# Reading a minibinder's interface with an XRE family regulator

The binder covered a largely helical surface on an XRE family transcriptional regulator from Enterobacterales. This surface combined aromatic and aliphatic side chains with a few charged ones and a short loop. The binder was an 82-residue miniprotein with three helices.

Target sequence: MDGHTSPARFLAYLLTEHDISVTQLCDRCGLDSDIARAFLAGRLPVTQTLAEQLGTVFHTPGFWLTRQALWMRTESDADAPAGGDGTPPC

Starting binder sequence: SRAAREKTLRILFPSTVEMAADLIDEIMDEEDDDDEEIERHVRELQKRWFGPETKELLDEMFPEFVRRVRERRRERRAARRQ

Structure prediction before any mutation:
């Protein structure tokens, strides 16, 4: 995995390597399946709640928020700033 | 199980090396290779990233992880020069 791997792609990879389905993940940590699928599709960021839920499954409570923060920096650099601060809030 | 936790850590290892190198470079000068300070920062990051269930494995992997972080920081410095 290189420095361009998003939190969503990391989760997909972990699920594959552990042979865990999205349904099993949701059952194990109480995650809403619609939220899980939106996150895996890249439509939702890591939130505090999501980080905690994933952390209970993989024992990684702080990994997800840090990965998200660093991923956002990389995307910002690659996306060349527009000059305006049109970035939505968290 | 220990095996599942180990698999998770091995999968995340390359990313956590990159993350540590990024974050340590924000705190220390890129050319600063103080081993004790790097180790202190690595321990703080590992405590943040991983639950207590992984402590035994993290302790076993610590020398290799620190070595990789130092190597990665040196590689980044070298790449900037060329």
């Amino acid at each position: 995995m290189d420095g361009h791997t998003s939190p969503a792609r990391f989760l997909a990879y972990l699920l594959t390597e552990h042979d865990i389905s999205v349904t099993q993940l949701c059952d194990r940590c109480g995650l809403d399946s619609d939220i899980a699928r939106a996150f895996l599709a890249g439509r939702l960021p890591v939130t505090q709640t999501l980080a905690e839920q994933l952390g209970t499954v993989f024992h990684t409570p702080g990994f997800w928020l840090t990965r998200q923060a660093l991923w956002m920096r990389t995307e910002s650099d690659a996306d060349a700033p527009a000059g305006g601060d049109g970035t939505p809030p968290c | 199980s220990r095996a599942a936790r180990e698999k998770t850590l091995r999968i995340l290892f390359p990313s956590t090396v990159e993350m540590a190198a990024d974050l340590i470079d924000e705190i220390m000068d890129e050319e600063d290779d103080d081993d004790e300070e790097i180790e202190r920062h690595v321990r703080e990051l590992q405590k943040r990233w991983f639950g207590p269930e992984t402590k035994e494995l993290l302790d076993e992997m610590f020398p290799e992880f620190v070595r990789r972080v130092r190597e990665r920081r040196r590689e980044r410095r070298a790449a900037r020069r060329q």

In the starting model, the binder's first helix ran across target F10, L14, F63 and L70, with target E17 and H18 near one end and R73 near the other. The end of its second helix and the residues just beyond met the target between H59 and T66.

All structures and outcomes here were computed, with nothing measured in a laboratory. Each mutant was built on the working design, meaning the best one so far, and compared with it. Replacements always refer to binder positions.

## Mutant 1: L12V

Binder L12, in the first helix, rested against target F10, L14 and F63. Shortening it to valine made no appreciable difference to the prediction, and leucine stayed. Valine lost L14 but still reached both phenylalanines, which may have been enough to cover this hydrophobic patch.

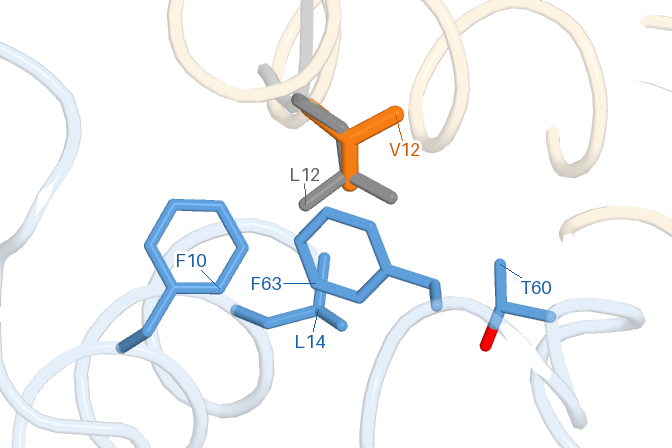
L12V beside target F10, L14, T60 and F63, with the old side chain in gray, the new one in orange and target residues in blue. Only one of the repeated predictions is pictured each time, with dashes for its possible hydrogen bonds; the text follows the consensus of the predictions, so the two can differ.

## Mutant 2: E53Q

In the third helix, binder E53 lay against target H59. Glutamine, similar in shape but uncharged, ranked about level and was not kept. It made the same contact, suggesting that the negative charge contributed little here.

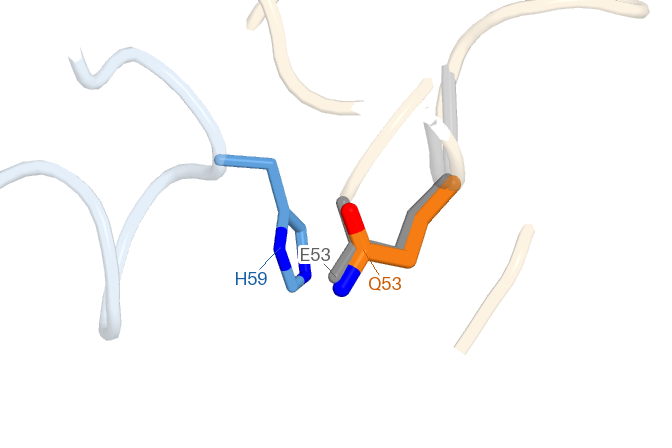
E53Q with target H59.

## Mutant 3: G51S

Binder G51, in the loop after the second helix, formed a backbone-to-backbone hydrogen bond with target H59. Its replacement by serine was computed to be favorable, and this mutant became the working design.

Serine preserved the backbone bond, added another hydrogen bond to H59, and packed against target H59 and P61. Glycine has no side chain to offer, so a small polar one probably made use of empty space without displacing the loop.

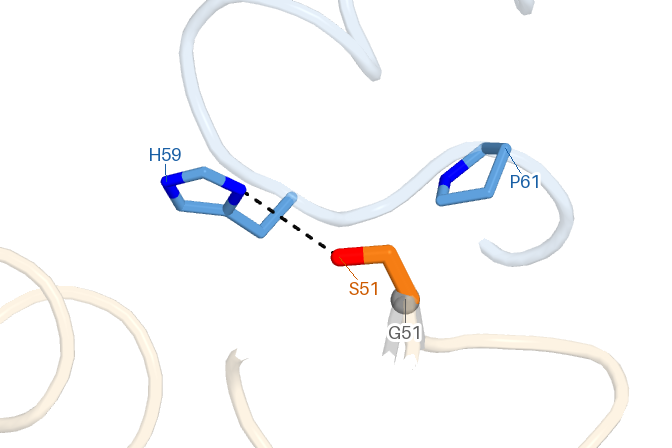
G51S with target H59 and P61.

## Mutant 4: W49M

Binder W49 closed the second helix. It packed against target G62, F63 and T66, hydrogen-bonded to T66, and made backbone bonds with G62 and F63. With methionine in its place, the design came out far behind in the prediction, so tryptophan remained.

Methionine retained its backbone bonds and packing with G62 and F63 but lost T66 altogether. Nearby, binder T16 left target F63, and binder R48 lost its backbone bond to G62. New contacts from binder L12 and S51 did not compensate. A thin, flexible chain probably could not fill the space occupied by a broad, rigid indole ring.

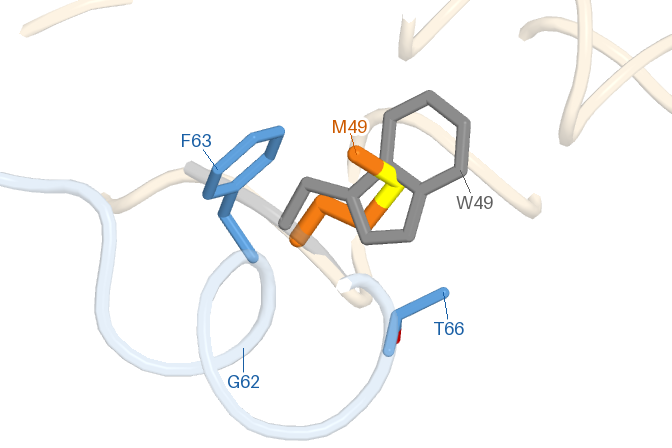
W49M with target G62, F63 and T66.

## Mutant 5: I11L/M19V

Both replacements lay in the first helix, where binder I11 touched target Y13, L14 and E17, and binder M19 touched target F63, T66, R67 and L70. The pair left the ranking essentially unchanged, and neither was carried forward.

Leucine now met target E17 and H18, while valine reached only F63 and L70. Binder T8 gained packing on target H18, F58 and H59, whereas binder K7 lost its contacts and binder L12 came away from F63. The helix seemed to have traded some contacts for others, though the effects of the two replacements could not be separated.

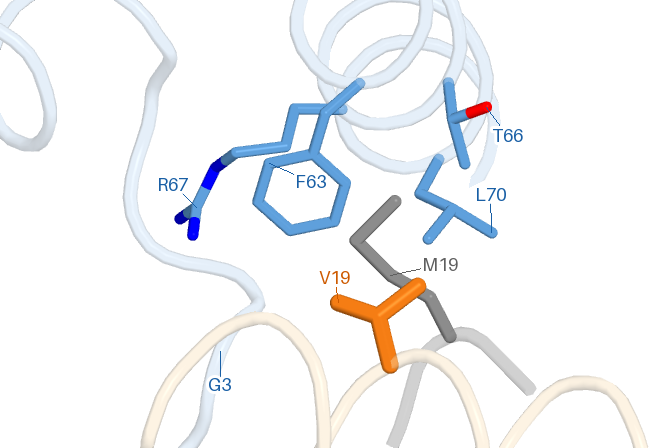
M19V with target G3, F63, T66, R67 and L70.

## Mutant 6: E18A

Binder E18, in the first helix, leaned on G3 near the target's N terminus. Trimming it to alanine was computed to be roughly neutral, and glutamate was retained.

Alanine only grazed G3, so that contact appeared dispensable. The model also lacked the backbone bonds of binder W49 and the contact between binder E53 and target H59. A hydrogen bond could evidently vanish from a model without shifting its rank.

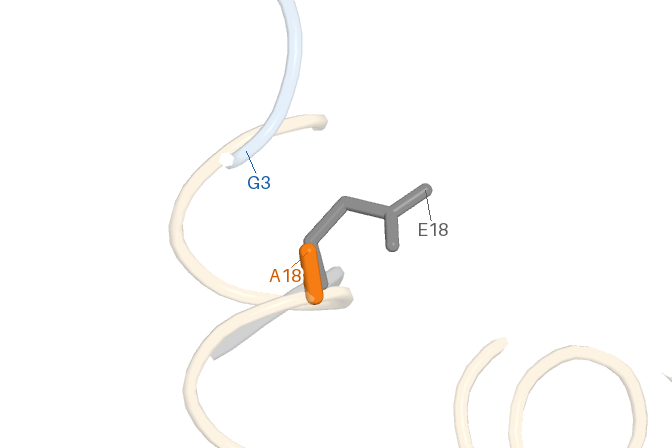
E18A with target G3.

## Mutant 7: W49H

Histidine, a smaller aromatic residue, replaced binder W49 at its site on target G62, F63 and T66. This mutant ranked far worse and was set aside.

Histidine packed on all three residues and even hydrogen-bonded to T66, but the backbone bonds disappeared and binder T16 again lost target F63. Methionine had kept the backbone bonds and histidine the T66 bond, yet neither sufficed. The likeliest common explanation was the loss of tryptophan's large hydrophobic face.

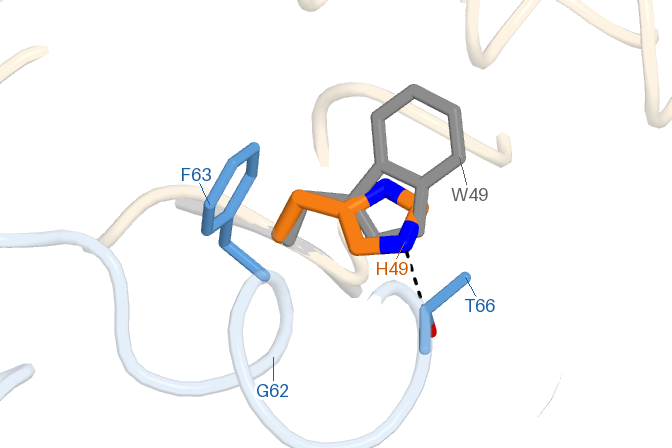
W49H with target G62, F63 and T66.

## Mutant 8: R5L/K7L

Two positive residues early in the first helix became leucines. Binder R5 had touched target H59, while binder K7 had touched target H18 and hydrogen-bonded to the backbone of E17. The mutant came out neither ahead nor behind, leaving the working design as it was.

The leucine at position 5 still met H59, and the one at position 7 packed on E17 and H18 without the hydrogen bond. Within this pair, nonpolar contact seemed an adequate substitute for the charged side chains.

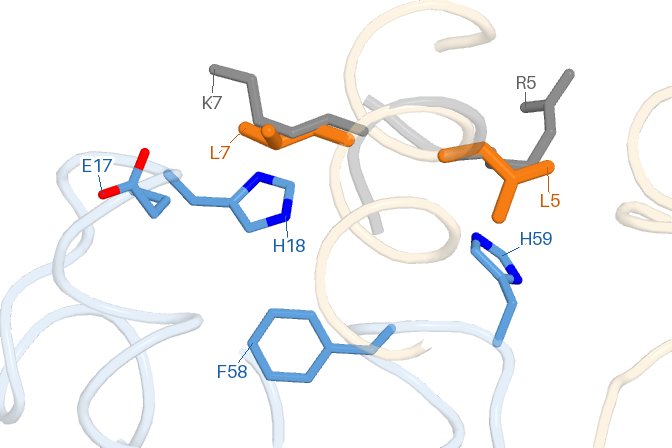
R5L/K7L with target E17, H18, F58 and H59.

## Mutant 9: F50W

Binder F50 sat in the loop after the second helix, against target T60. Enlarging it to tryptophan was computed to be unfavorable, so phenylalanine stayed.

The larger ring found no new partner, and neighboring binder W49 lost its backbone bonds to target G62 and F63. Extra bulk may have disturbed the loop's fit. Those bonds had also vanished harmlessly in mutant 6, however, so their loss was an incomplete explanation.

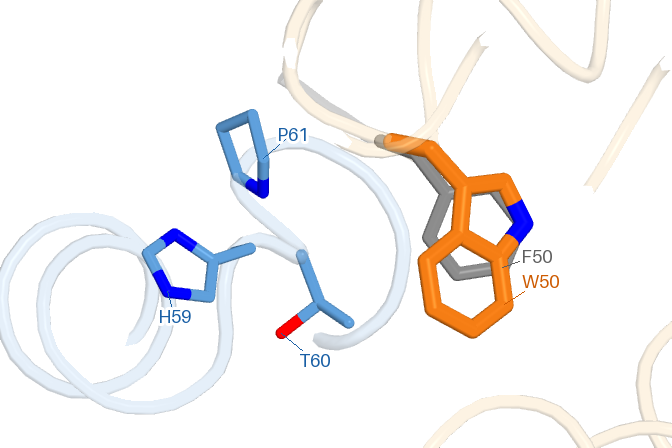
F50W with target H59, T60 and P61.

## Mutant 10: K7E

This replacement reversed the charge of binder K7, which lay against target H18 and bonded to the backbone of target E17. The prediction put it far behind, and it was dropped.

Glutamate kept only the H18 contact. Binder T8, I11 and L12 gained some packing, while binder W49 lost its packing on target G62. Because leucine had given up the same hydrogen bond in mutant 8 at no evident cost, repulsion between the new carboxylate and target E17 was the more plausible cause.

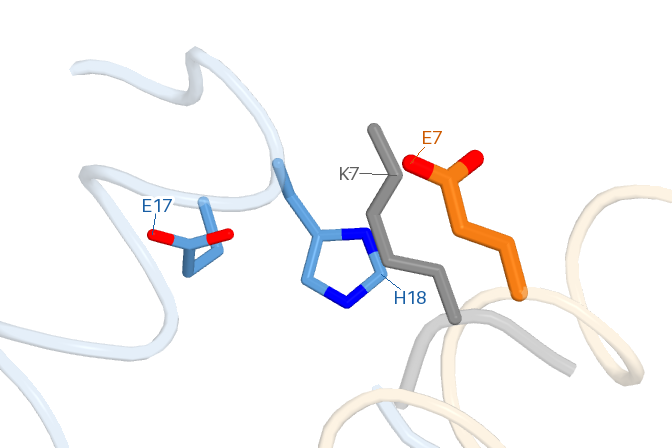
K7E with target E17 and H18.

## Mutant 11: M19W

Binder M19, which spanned target F63, T66, R67 and L70, was exchanged for tryptophan. The result ranked worse and was not adopted.

The ring reached target F10 but gave up T66. Binder S15 lost its hydrogen bond to target R67, and binder W49 no longer packed on target G62. Since the smaller valine had been tolerated in mutant 5, alongside I11L, crowding by the rigid ring seemed a reasonable explanation.

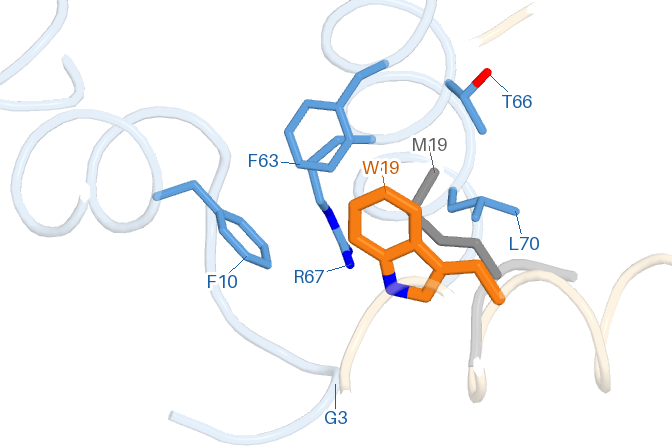
M19W with target G3, F10, F63, T66, R67 and L70.

## Mutant 12: L12I

In the working design, binder L12 contacted target F10 and F63. Its isomer isoleucine came out behind in the prediction, and leucine was kept.

Isoleucine touched only F10, whereas the tolerated valine had held both rings. Valine and isoleucine both branch at the beta carbon, so branching alone could not account for the difference. Isoleucine's extra carbon may have fitted poorly, though the contacts did not settle this.

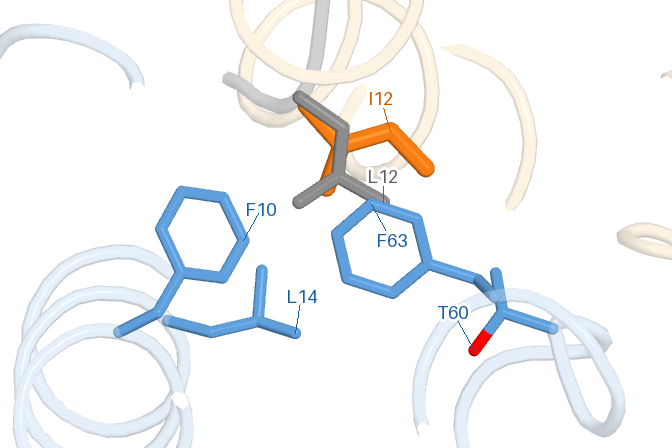
L12I with target F10, L14, T60 and F63.

## Mutant 13: T54V

Binder T54, in the third helix, touched target H59. Valine, which swaps the hydroxyl for a methyl group, ranked about the same and was not taken up. The contact persisted, suggesting that it did not depend on the hydroxyl.

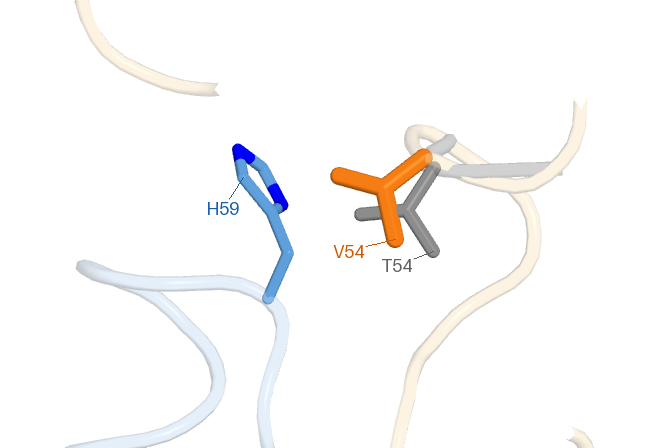
T54V with target H59.

## Mutant 14: S15A

In the first helix, binder S15 packed against target F10 and hydrogen-bonded to target R67. Alanine came out ahead in the prediction and joined G51S in the working design.

It kept the F10 contact and gave up the hydrogen bond. Alanine favors helices more than serine does, and a methyl group suits an aromatic neighbor without the cost of stripping water from a hydroxyl. Either advantage could have outweighed the lost bond.

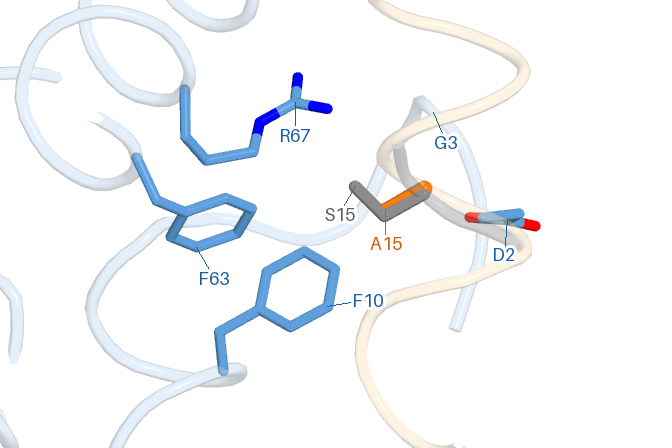
S15A with target D2, G3, F10, F63 and R67.

## Mutant 15: E44R

Binder E44, in the second helix, had no consistent contact with the target. Reversing its charge with arginine left the prediction about where it was, and glutamate stayed. Arginine found no steady partner either. Unlike position 7, this position probably lay too far from the target for charge to matter much.

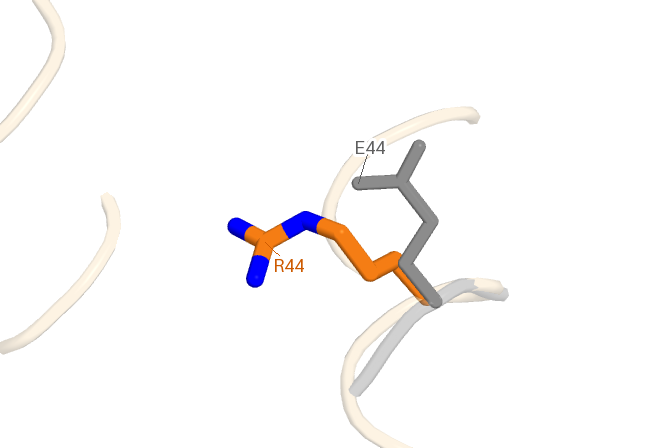
E44R, with no target residue close enough to be drawn.

## Mutant 16: R48Y/R72L

Binder R48, near the end of the second helix, made a backbone bond with target G62, while binder R72, in the third helix, had no lasting target contact. Together, the replacements were computed to be favorable, and both entered the working design.

Tyrosine kept the backbone bond and added packing on G62, while leucine remained away from the target. Binder E18 gained a hydrogen bond to the backbone of target G3, and binder S51 lost target P61. Glycine leaves backbone exposed for a flat ring to cover, making tyrosine a plausible contributor. Neither replacement was tested alone, however, and leucine could have acted through the binder's own fold.

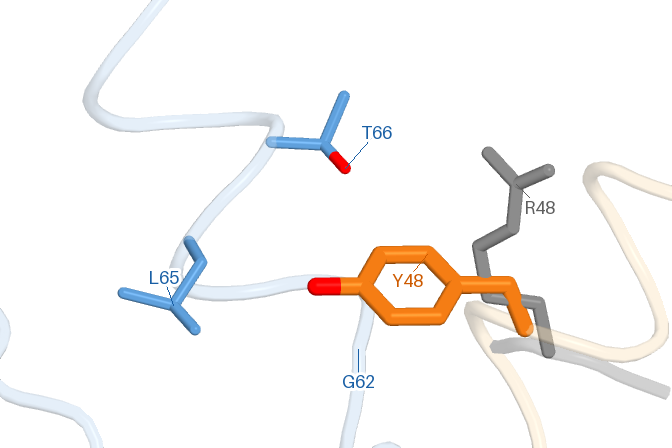
R48Y with target G62, L65 and T66.

## Mutant 17: W49M

Methionine was tried again in place of binder W49, now beside Y48, where tryptophan still engaged target G62, F63 and T66. It ranked worse, and the working design was unchanged.

As before, methionine held G62 and F63 but lost T66, and binder T16 separated from F63. Binder E18 gained packing on target D2, and binder S51 regained P61. The setback was smaller than in mutant 4, but the intervening replacements apparently could not make up for the missing indole.

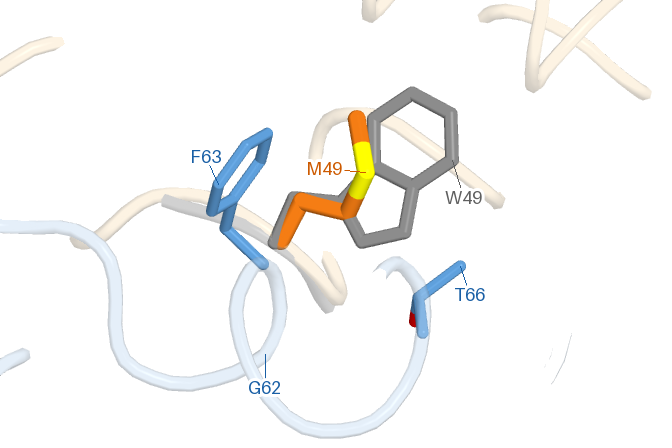
W49M with target G62, F63 and T66.

## What the predictions favored at this target

The best design overall carried S15A/R48Y/G51S/R72L. It ranked far better than the starting design, and its interface was predicted with confidence.

Final binder sequence: SRAAREKTLRILFPATVEMAADLIDEIMDEEDDDDEEIERHVRELQKYWFSPETKELLDEMFPEFVRRVRELRRERRAARRQ

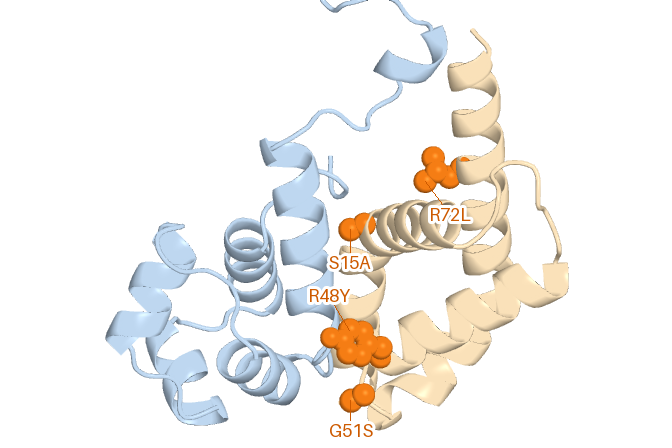
The whole final complex, with the target in pale blue, the binder in pale orange and the side chains that differ from the start as orange spheres.

The predictions most clearly favored tryptophan at binder position 49, against target G62, F63 and T66. Around it, they favored phenylalanine at 50 on target T60, serine at 51 bonding to target H59, and tyrosine at 48 over G62, the last supported only in combination with R72L.

Along the binder's first helix, they favored modest nonpolar side chains facing target F10, F63 and L70: leucine or valine at 12, alanine at 15 and methionine at 19. Lysine at 7 suited target E17 and H18, although leucine was tolerated together with R5L. The salt bridge between binder E26 and target R73 was present in both the starting and final models but was never tested. Binder positions 18, 44, 53 and 54 each tolerated the one alternative tried.

The changes to avoid, according to the predictions, were a negative charge at binder position 7, a smaller residue such as methionine or histidine at 49, tryptophan at 19 or 50, and isoleucine at 12.